Side-chain changes in a minibinder against turbot cystatin B

A leucine on a short helix near the N-terminus of cystatin B from Scophthalmus maximus marks one side of the site examined here. The site extends across neighbouring loops and strands, and the binder is a helical protein of 67 residues.

Target sequence: MQCFTSSAILAAMSDTKDGDEETQQICNQVKTMVEYNTKKTYEEFRAVQYKVQFVAGKNLFIKVHVGGDDYLHLNVFQVHLSDEKRLLHVLTDMGKEDPFTFF

Starting binder sequence: MTLEEFIEEMRRENPEFFQLPVAPLIAEQFYKLGGGKSIETIKNSFRQYANAKTPEEKERIFEEFIQ

Co-folded model of the target and the binder:
């Protein structure tokens, strides 16, 4: 369907993986940017799951637990061969079982 | 040419591809990782990437570009 272009057309998306230390560090690096976008500060900000695709860099989709039944979905791009991270999108008010959206 | 000029030229030529939020970042990667290549070679590689019909072909084009 034409007007519903998705990042999934760019490269194979990984299986859903459990959050790990590397993913948590990525979340920590973008936390301030997320807080500016959402107009909230988060005491809990724990990466619980992610998917990744390699598209001239790493395009990451990360599920972050922020307390109670509240989750965020982050889209973060990691520049190829670099520590630079770019926050592309934040979805708020997600539930525990909500699937990723691949923008 | 500057990075901004490159991205805008690629956007103008590939409007459907640039519906993806990540598209300007991919264009930036071609520009920055194309060191030593002419700007026309970099543009042609990005055009091939944007127009490739499968993820596998896109991955091949990028991998060959950065070798």
């Amino acid at each position: 369907m034409q007007c519903f272009t998705s990042s999934a057309i760019l490269a194979a998306m990984s299986d859903t993986k459990d959050g790990d230390e590397e993913t948590q560090q990525i979340c920590n690096q973008v936390k301030t940017m997320v807080e500016y976008n959402t107009k909230k500060t988060y005491e809990e900000f724990r990466a619980v799951q992610y998917k990744v695709q390699f598209v001239a860099g790493k395009n990451l989709f990360i599920k972050v637990h922020v307390g109670g039944d509240d989750y965020l979905h982050l889209n973060v791009f990691q520049v190829h061969l670099s520590d630079e991270k770019r926050l592309l999108h934040v979805l708020t008010d997600m539930g525990k079982e909500d699937p990723f959206t691949f923008f | 040419m500057t990075l901004e000029e490159f991205i805008e030229e690629m956007r103008r030529e590939n409007p459907e591809f640039f519906q993806l939020p990540v598209a300007p970042l991919i264009a930036e990667q071609f520009y920055k990782l194309g060191g030593g290549k002419s700007i026309e070679t970099i543009k042609n590689s990005f055009r091939q990437y944007a127009n490739a019909k499968t993820p596998e072909e896109k991955e091949r084009i990028f991998e060959e570009f950065i070798q």

All structures are computed, and each mutation's effect is inferred from the modelled interface rather than measured. At the start, binder F17, L20, I26 and K58 surround that leucine, target L10. Binder V22 and L25 rest on target F77 and L88, and binder E28 forms a salt bridge with target R86. Mutations are always in the binder, and each mutant is built from and compared with the best design so far.

With F62W, predicted affinity increases. Both rings lie against target A56 from the binder's fifth helix. The larger indole may cover this small loop residue more fully, although no new contact accounts for the gain. W62 is carried forward.

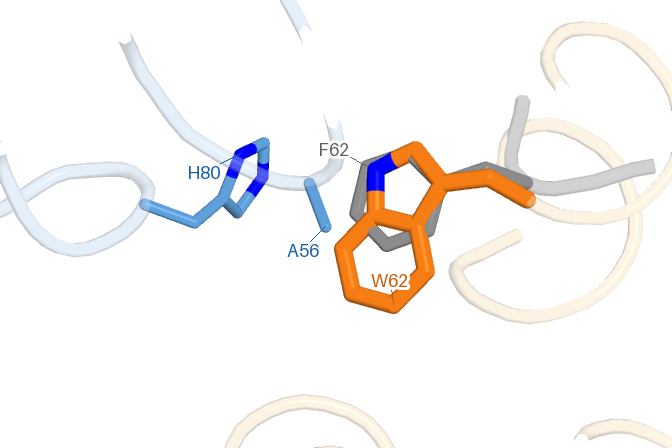
F62W near target A56 and H80, with the old side chain gray, the new one orange and target residues blue. Here and below, any dashes link polar atoms that lie close in one sampled model; a bond that most other predictions lack is treated as absent in the text.

L20S is expected to reduce affinity. The loop leucine lies against target T5, S6 and L10, whereas serine only grazes target S7, L10 and F103. Binder I26 also loses target L10. A polar hydroxyl is probably a poor partner for this leucine, and L20 stays.

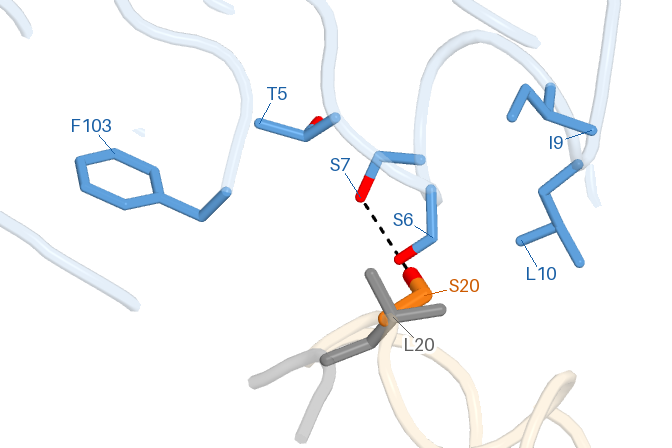
L20S with target T5, S6, S7, I9, L10 and F103.

The P21L, L25V mutant is a better predicted binder. Loop residue L21 meets target H89 and F103, as proline did. In the third helix, V25 keeps target F77 but gives up target R86 and L88. A more flexible loop or a less crowded helix could explain the gain, but the two cannot be separated. Both mutations are kept.

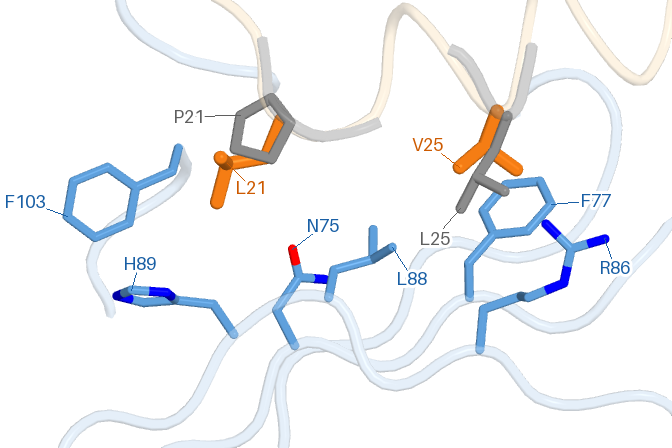
P21L and L25V with target N75, F77, R86, L88, H89 and F103.

Combining Q19E, L20D and W62H decreases predicted affinity sharply. The binder can no longer be placed reliably. Previously, Q19 brushed target T5, L20 covered target T5, S6, S7 and L10, and W62 met target A56 and H80. A carboxylate beside target L10 and a smaller, more polar ring at binder position 62 are both plausible costs.

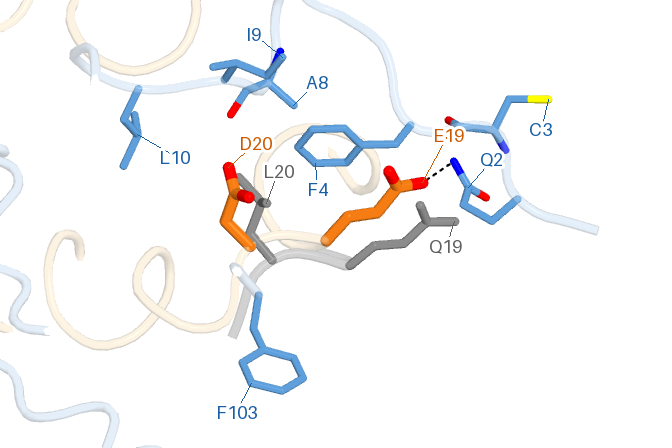
L20D and Q19E with target Q2, C3, F4, A8, I9, L10 and F103.

Q19E with L20K gives a much poorer predicted binder. E19 has no persistent partner. K20 leaves the patch that leucine covered, lying against target F103 and hydrogen-bonding to the backbone of target F102, while binder I26 moves from target L10 to V55. The new hydrogen bond apparently does not make up for a nonpolar neighbour of target L10.

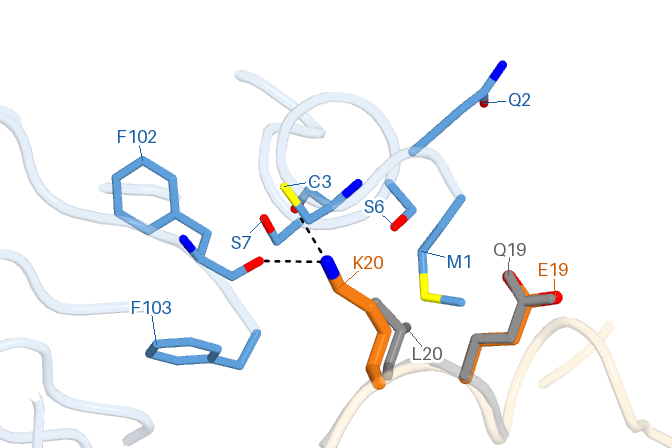
L20K and Q19E with target M1, Q2, C3, S6, S7, F102 and F103.

Together, Q19E, L20A and K58G are expected to enhance affinity. E19 again lacks a lasting contact, and A20 retains only target L10. Replacing K58 with glycine trades contact with target L10 for a light touch on target I9. Elsewhere, binder F17 gains target S7, Y49 gains target I9, and I26 shifts from target L10 to V55.

Smaller side chains may let the target's short helix settle differently, with alanine keeping position 20 nonpolar. No single mutation can be credited, but Q19E evidently need not be harmful, which points to L20K as the likelier problem in the preceding mutant. This becomes the best design so far.

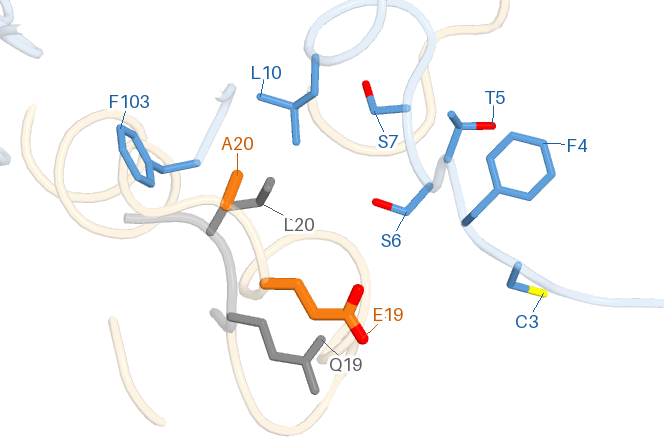
L20A and Q19E with target C3, F4, T5, S6, S7, L10 and F103.

For V22Y, E28W and P55L, predicted affinity decreases steeply, and no dependable complex emerges. V22 had nestled against target N59, F77 and L88, E28 had paired with target R86, and P55 had rested on target A8 and A12. Tyrosine may overfill the valine's site, and tryptophan cannot form the salt bridge, but the individual effects are unresolved.

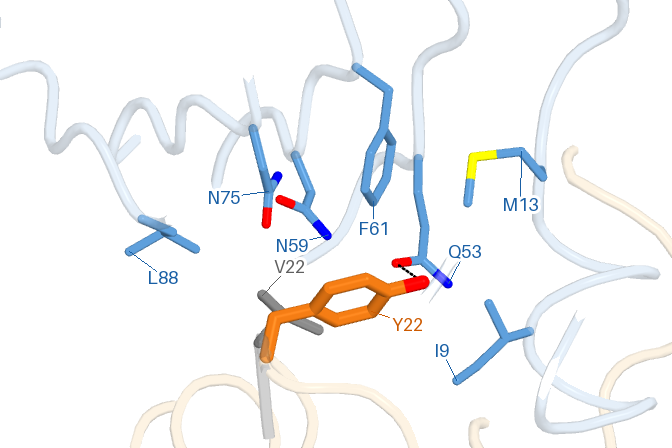
V22Y with target I9, M13, Q53, N59, F61, N75 and L88.

The K32Y, K53L mutant is a far poorer predicted binder, with an uncertain position on the target. K32 had been close to the like-charged target R86, and loop residue K53 only skimmed target A8. Removing a repulsion would ordinarily help, so these contacts do not explain the result.

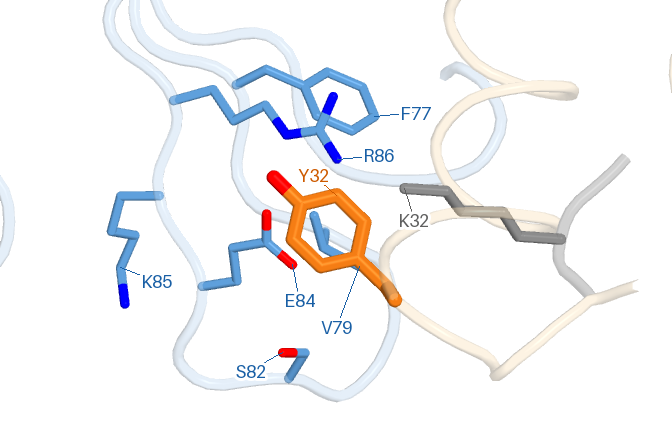
K32Y, laid onto the earlier design's pose, with target F77, V79, S82, E84, K85 and R86.

Predicted affinity decreases with I26V and G58A. V26 still touches target V55 but is a carbon shorter, and A58 loses glycine's faint contact with target I9. Looser packing at position 26 or an awkward methyl at 58 could be responsible.

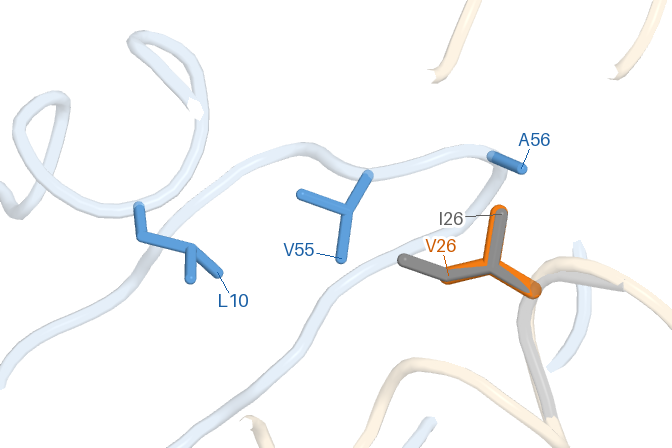
I26V with target L10, V55 and A56.

A52G is expected to reduce affinity. The loop alanine sits against target I9, whereas glycine only brushes target A8 and I9. Binder A20 also loses target L10, and P55 loses target A8. The methyl probably both supplies nonpolar contact and steadies the loop beside the target's helix.

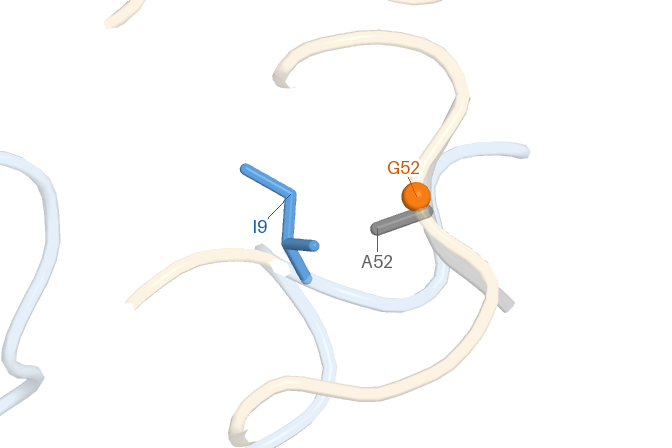
A52G beside target I9.

Introducing I26Y, E28I and Y49Q greatly decreases predicted affinity and leaves the binding mode undefined. The mutations alter the residue facing target V55, remove the charge paired with target R86, and replace a tyrosine in the fourth helix. That tyrosine lies against target I9 while hydrogen-bonding to the backbone of target A56, a double role that the shorter glutamine is unlikely to fill. Any of the three could contribute.

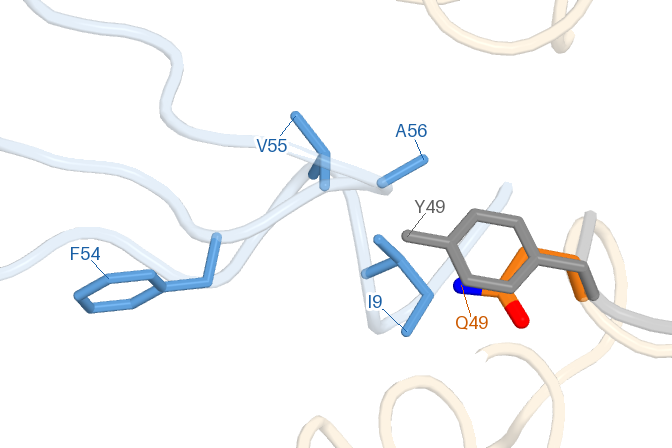
Y49Q, laid onto the earlier design's pose, with target I9, F54, V55 and A56.

F17V with A52V is expected to reduce affinity severely, and the model finds no convincing placement. F17, in the second helix, had covered target S7 and L10, and A52 had touched target I9. Valine may be too short for the first role and too bulky for the second.

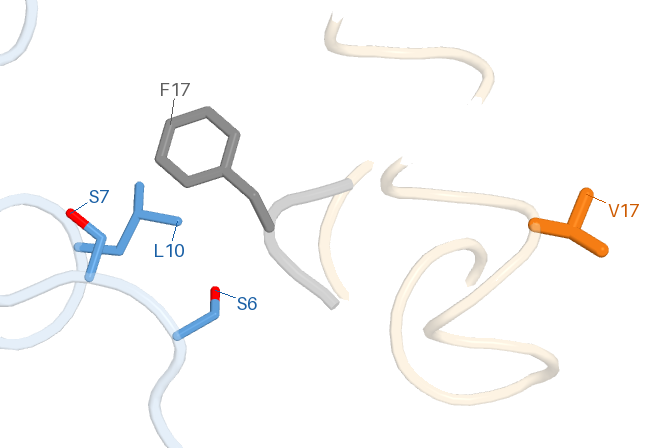
F17V, laid onto the earlier design's pose, with target S6, S7 and L10.

The E16K, V25F, W62F mutant is a poorer predicted binder. K16 loses the glutamate's marginal contact with target S6. F25 adds target R86 and L88 to F77, and F62 keeps target A56 and H80. Reversing the favourable F62W mutation may account for some of the loss, and the wider reach of F25 does not rescue the mutant.

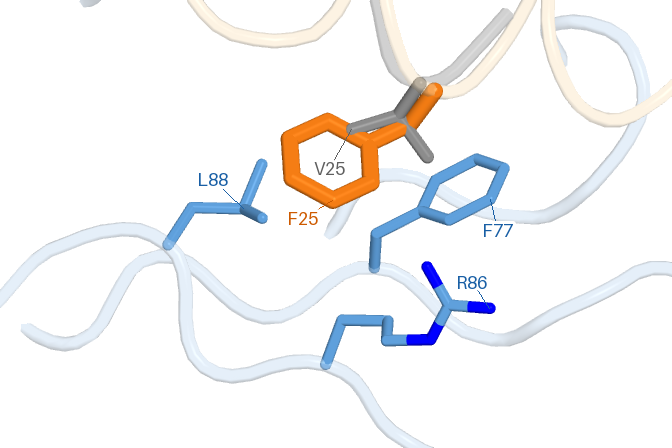
V25F with target F77, R86 and L88.

With F17Q, predicted affinity decreases strongly. Glutamine stays against target S7 but exchanges target L10 for I9. Binder Q29 loses target A56, and Y49 loses its hydrogen bond to that residue's backbone. This single mutation suggests that the phenyl ring on target L10 helps align distant parts of the interface.

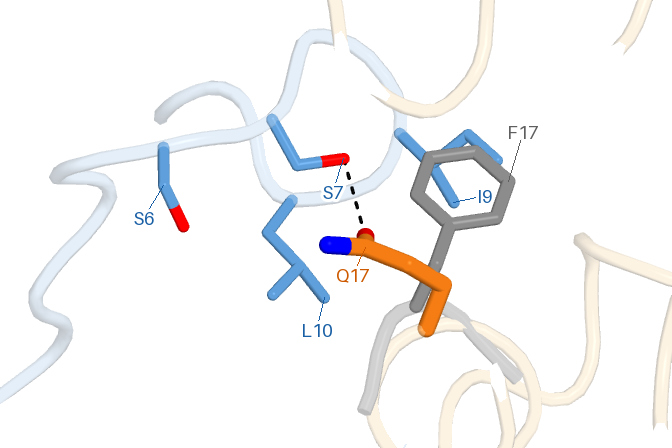
F17Q with target S6, S7, I9 and L10.

E16Y and V25I together make a much poorer predicted binder. Y16 grazes target T5 instead of S6, and I25 extends beyond target F77 to R86 and L88. Meanwhile binder F17 loses target S7, A20 loses target L10, and Q29 loses target A56. Added bulk at either position may displace the binder from these contacts.

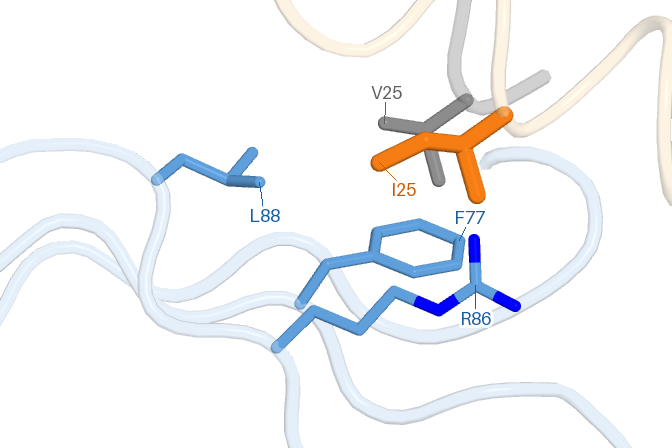
V25I with target F77, R86 and L88.

Pairing V25I with I26E is expected to reduce affinity substantially. I25 adds target L88, and E26 brings a charge against the nonpolar target V55 and A56. The binder shifts, with F17 and A20 both leaving target L10 and L21 leaving target H89. Burying a carboxylate is a plausible cause, although V25I is common to this mutant and the preceding one.

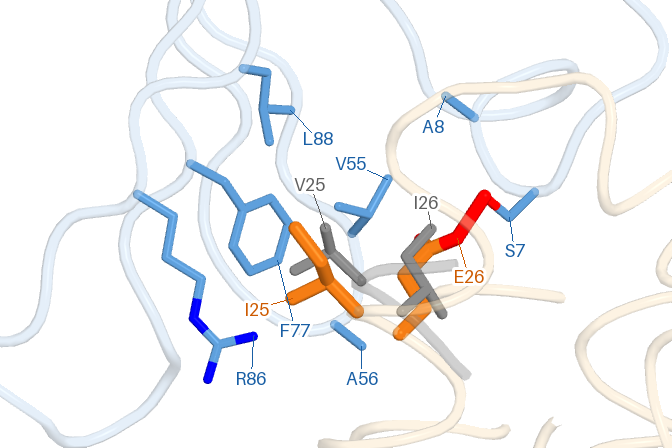
V25I and I26E with target S7, A8, V55, A56, F77, R86 and L88.

For F17I with K53R, predicted affinity decreases markedly, and the docked arrangement becomes unreliable. F17 had lain across target S7 and L10, while K53 hardly reached target A8. Since arginine preserves the charge, the lost ring is the likelier cause, although both mutants that replace K53 fare badly.

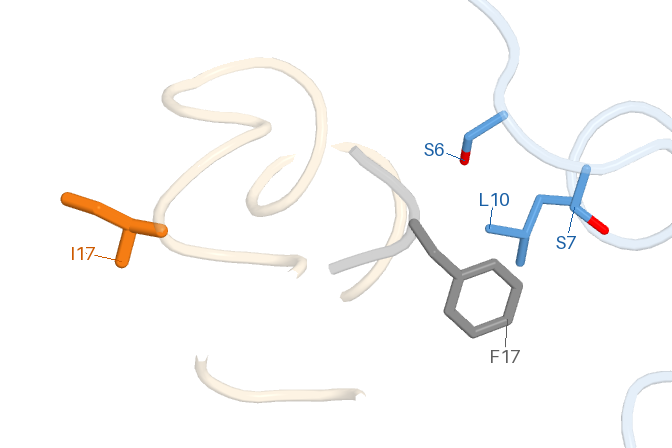
F17I, laid onto the earlier design's pose, with target S6, S7 and L10.

The best design overall carries Q19E, L20A, P21L, L25V, K58G and F62W. It is a far better predicted binder than the starting design, and its interface is modelled with confidence.

Final binder sequence: MTLEEFIEEMRRENPEFFEALVAPVIAEQFYKLGGGKSIETIKNSFRQYANAKTPEEGERIWEEFIQ

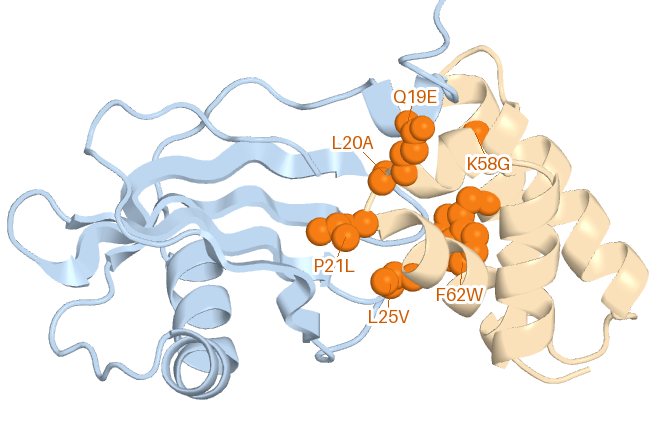
The final complex, with the target pale blue, the binder pale orange and side chains that differ from the start as orange spheres.

The predictions favor close nonpolar contact around target I9 and L10. Binder position 17 is best served by phenylalanine, since every mutant with valine, glutamine or isoleucine there fares much worse. Position 20 suits a nonpolar residue, with alanine sufficient alongside G58, and position 52 prefers alanine to glycine. On the target's V55 and A56 loop, the favored binder residues are I26, W62 and Y49, which also supplies a backbone hydrogen bond.

Across target F77 and L88, the predictions favor compact valines at binder positions 22 and 25, with L21 against target H89 and F103 and the acidic E28 opposite target R86. These preferences, like those for G58, I26 and Y49, rest on combined mutations and are less certain. The changes to avoid are polar or charged residues at binder positions 17, 20 and 26, and probably extra bulk at 22 and 25, where a larger side chain can reach more of the target without any increase in predicted affinity.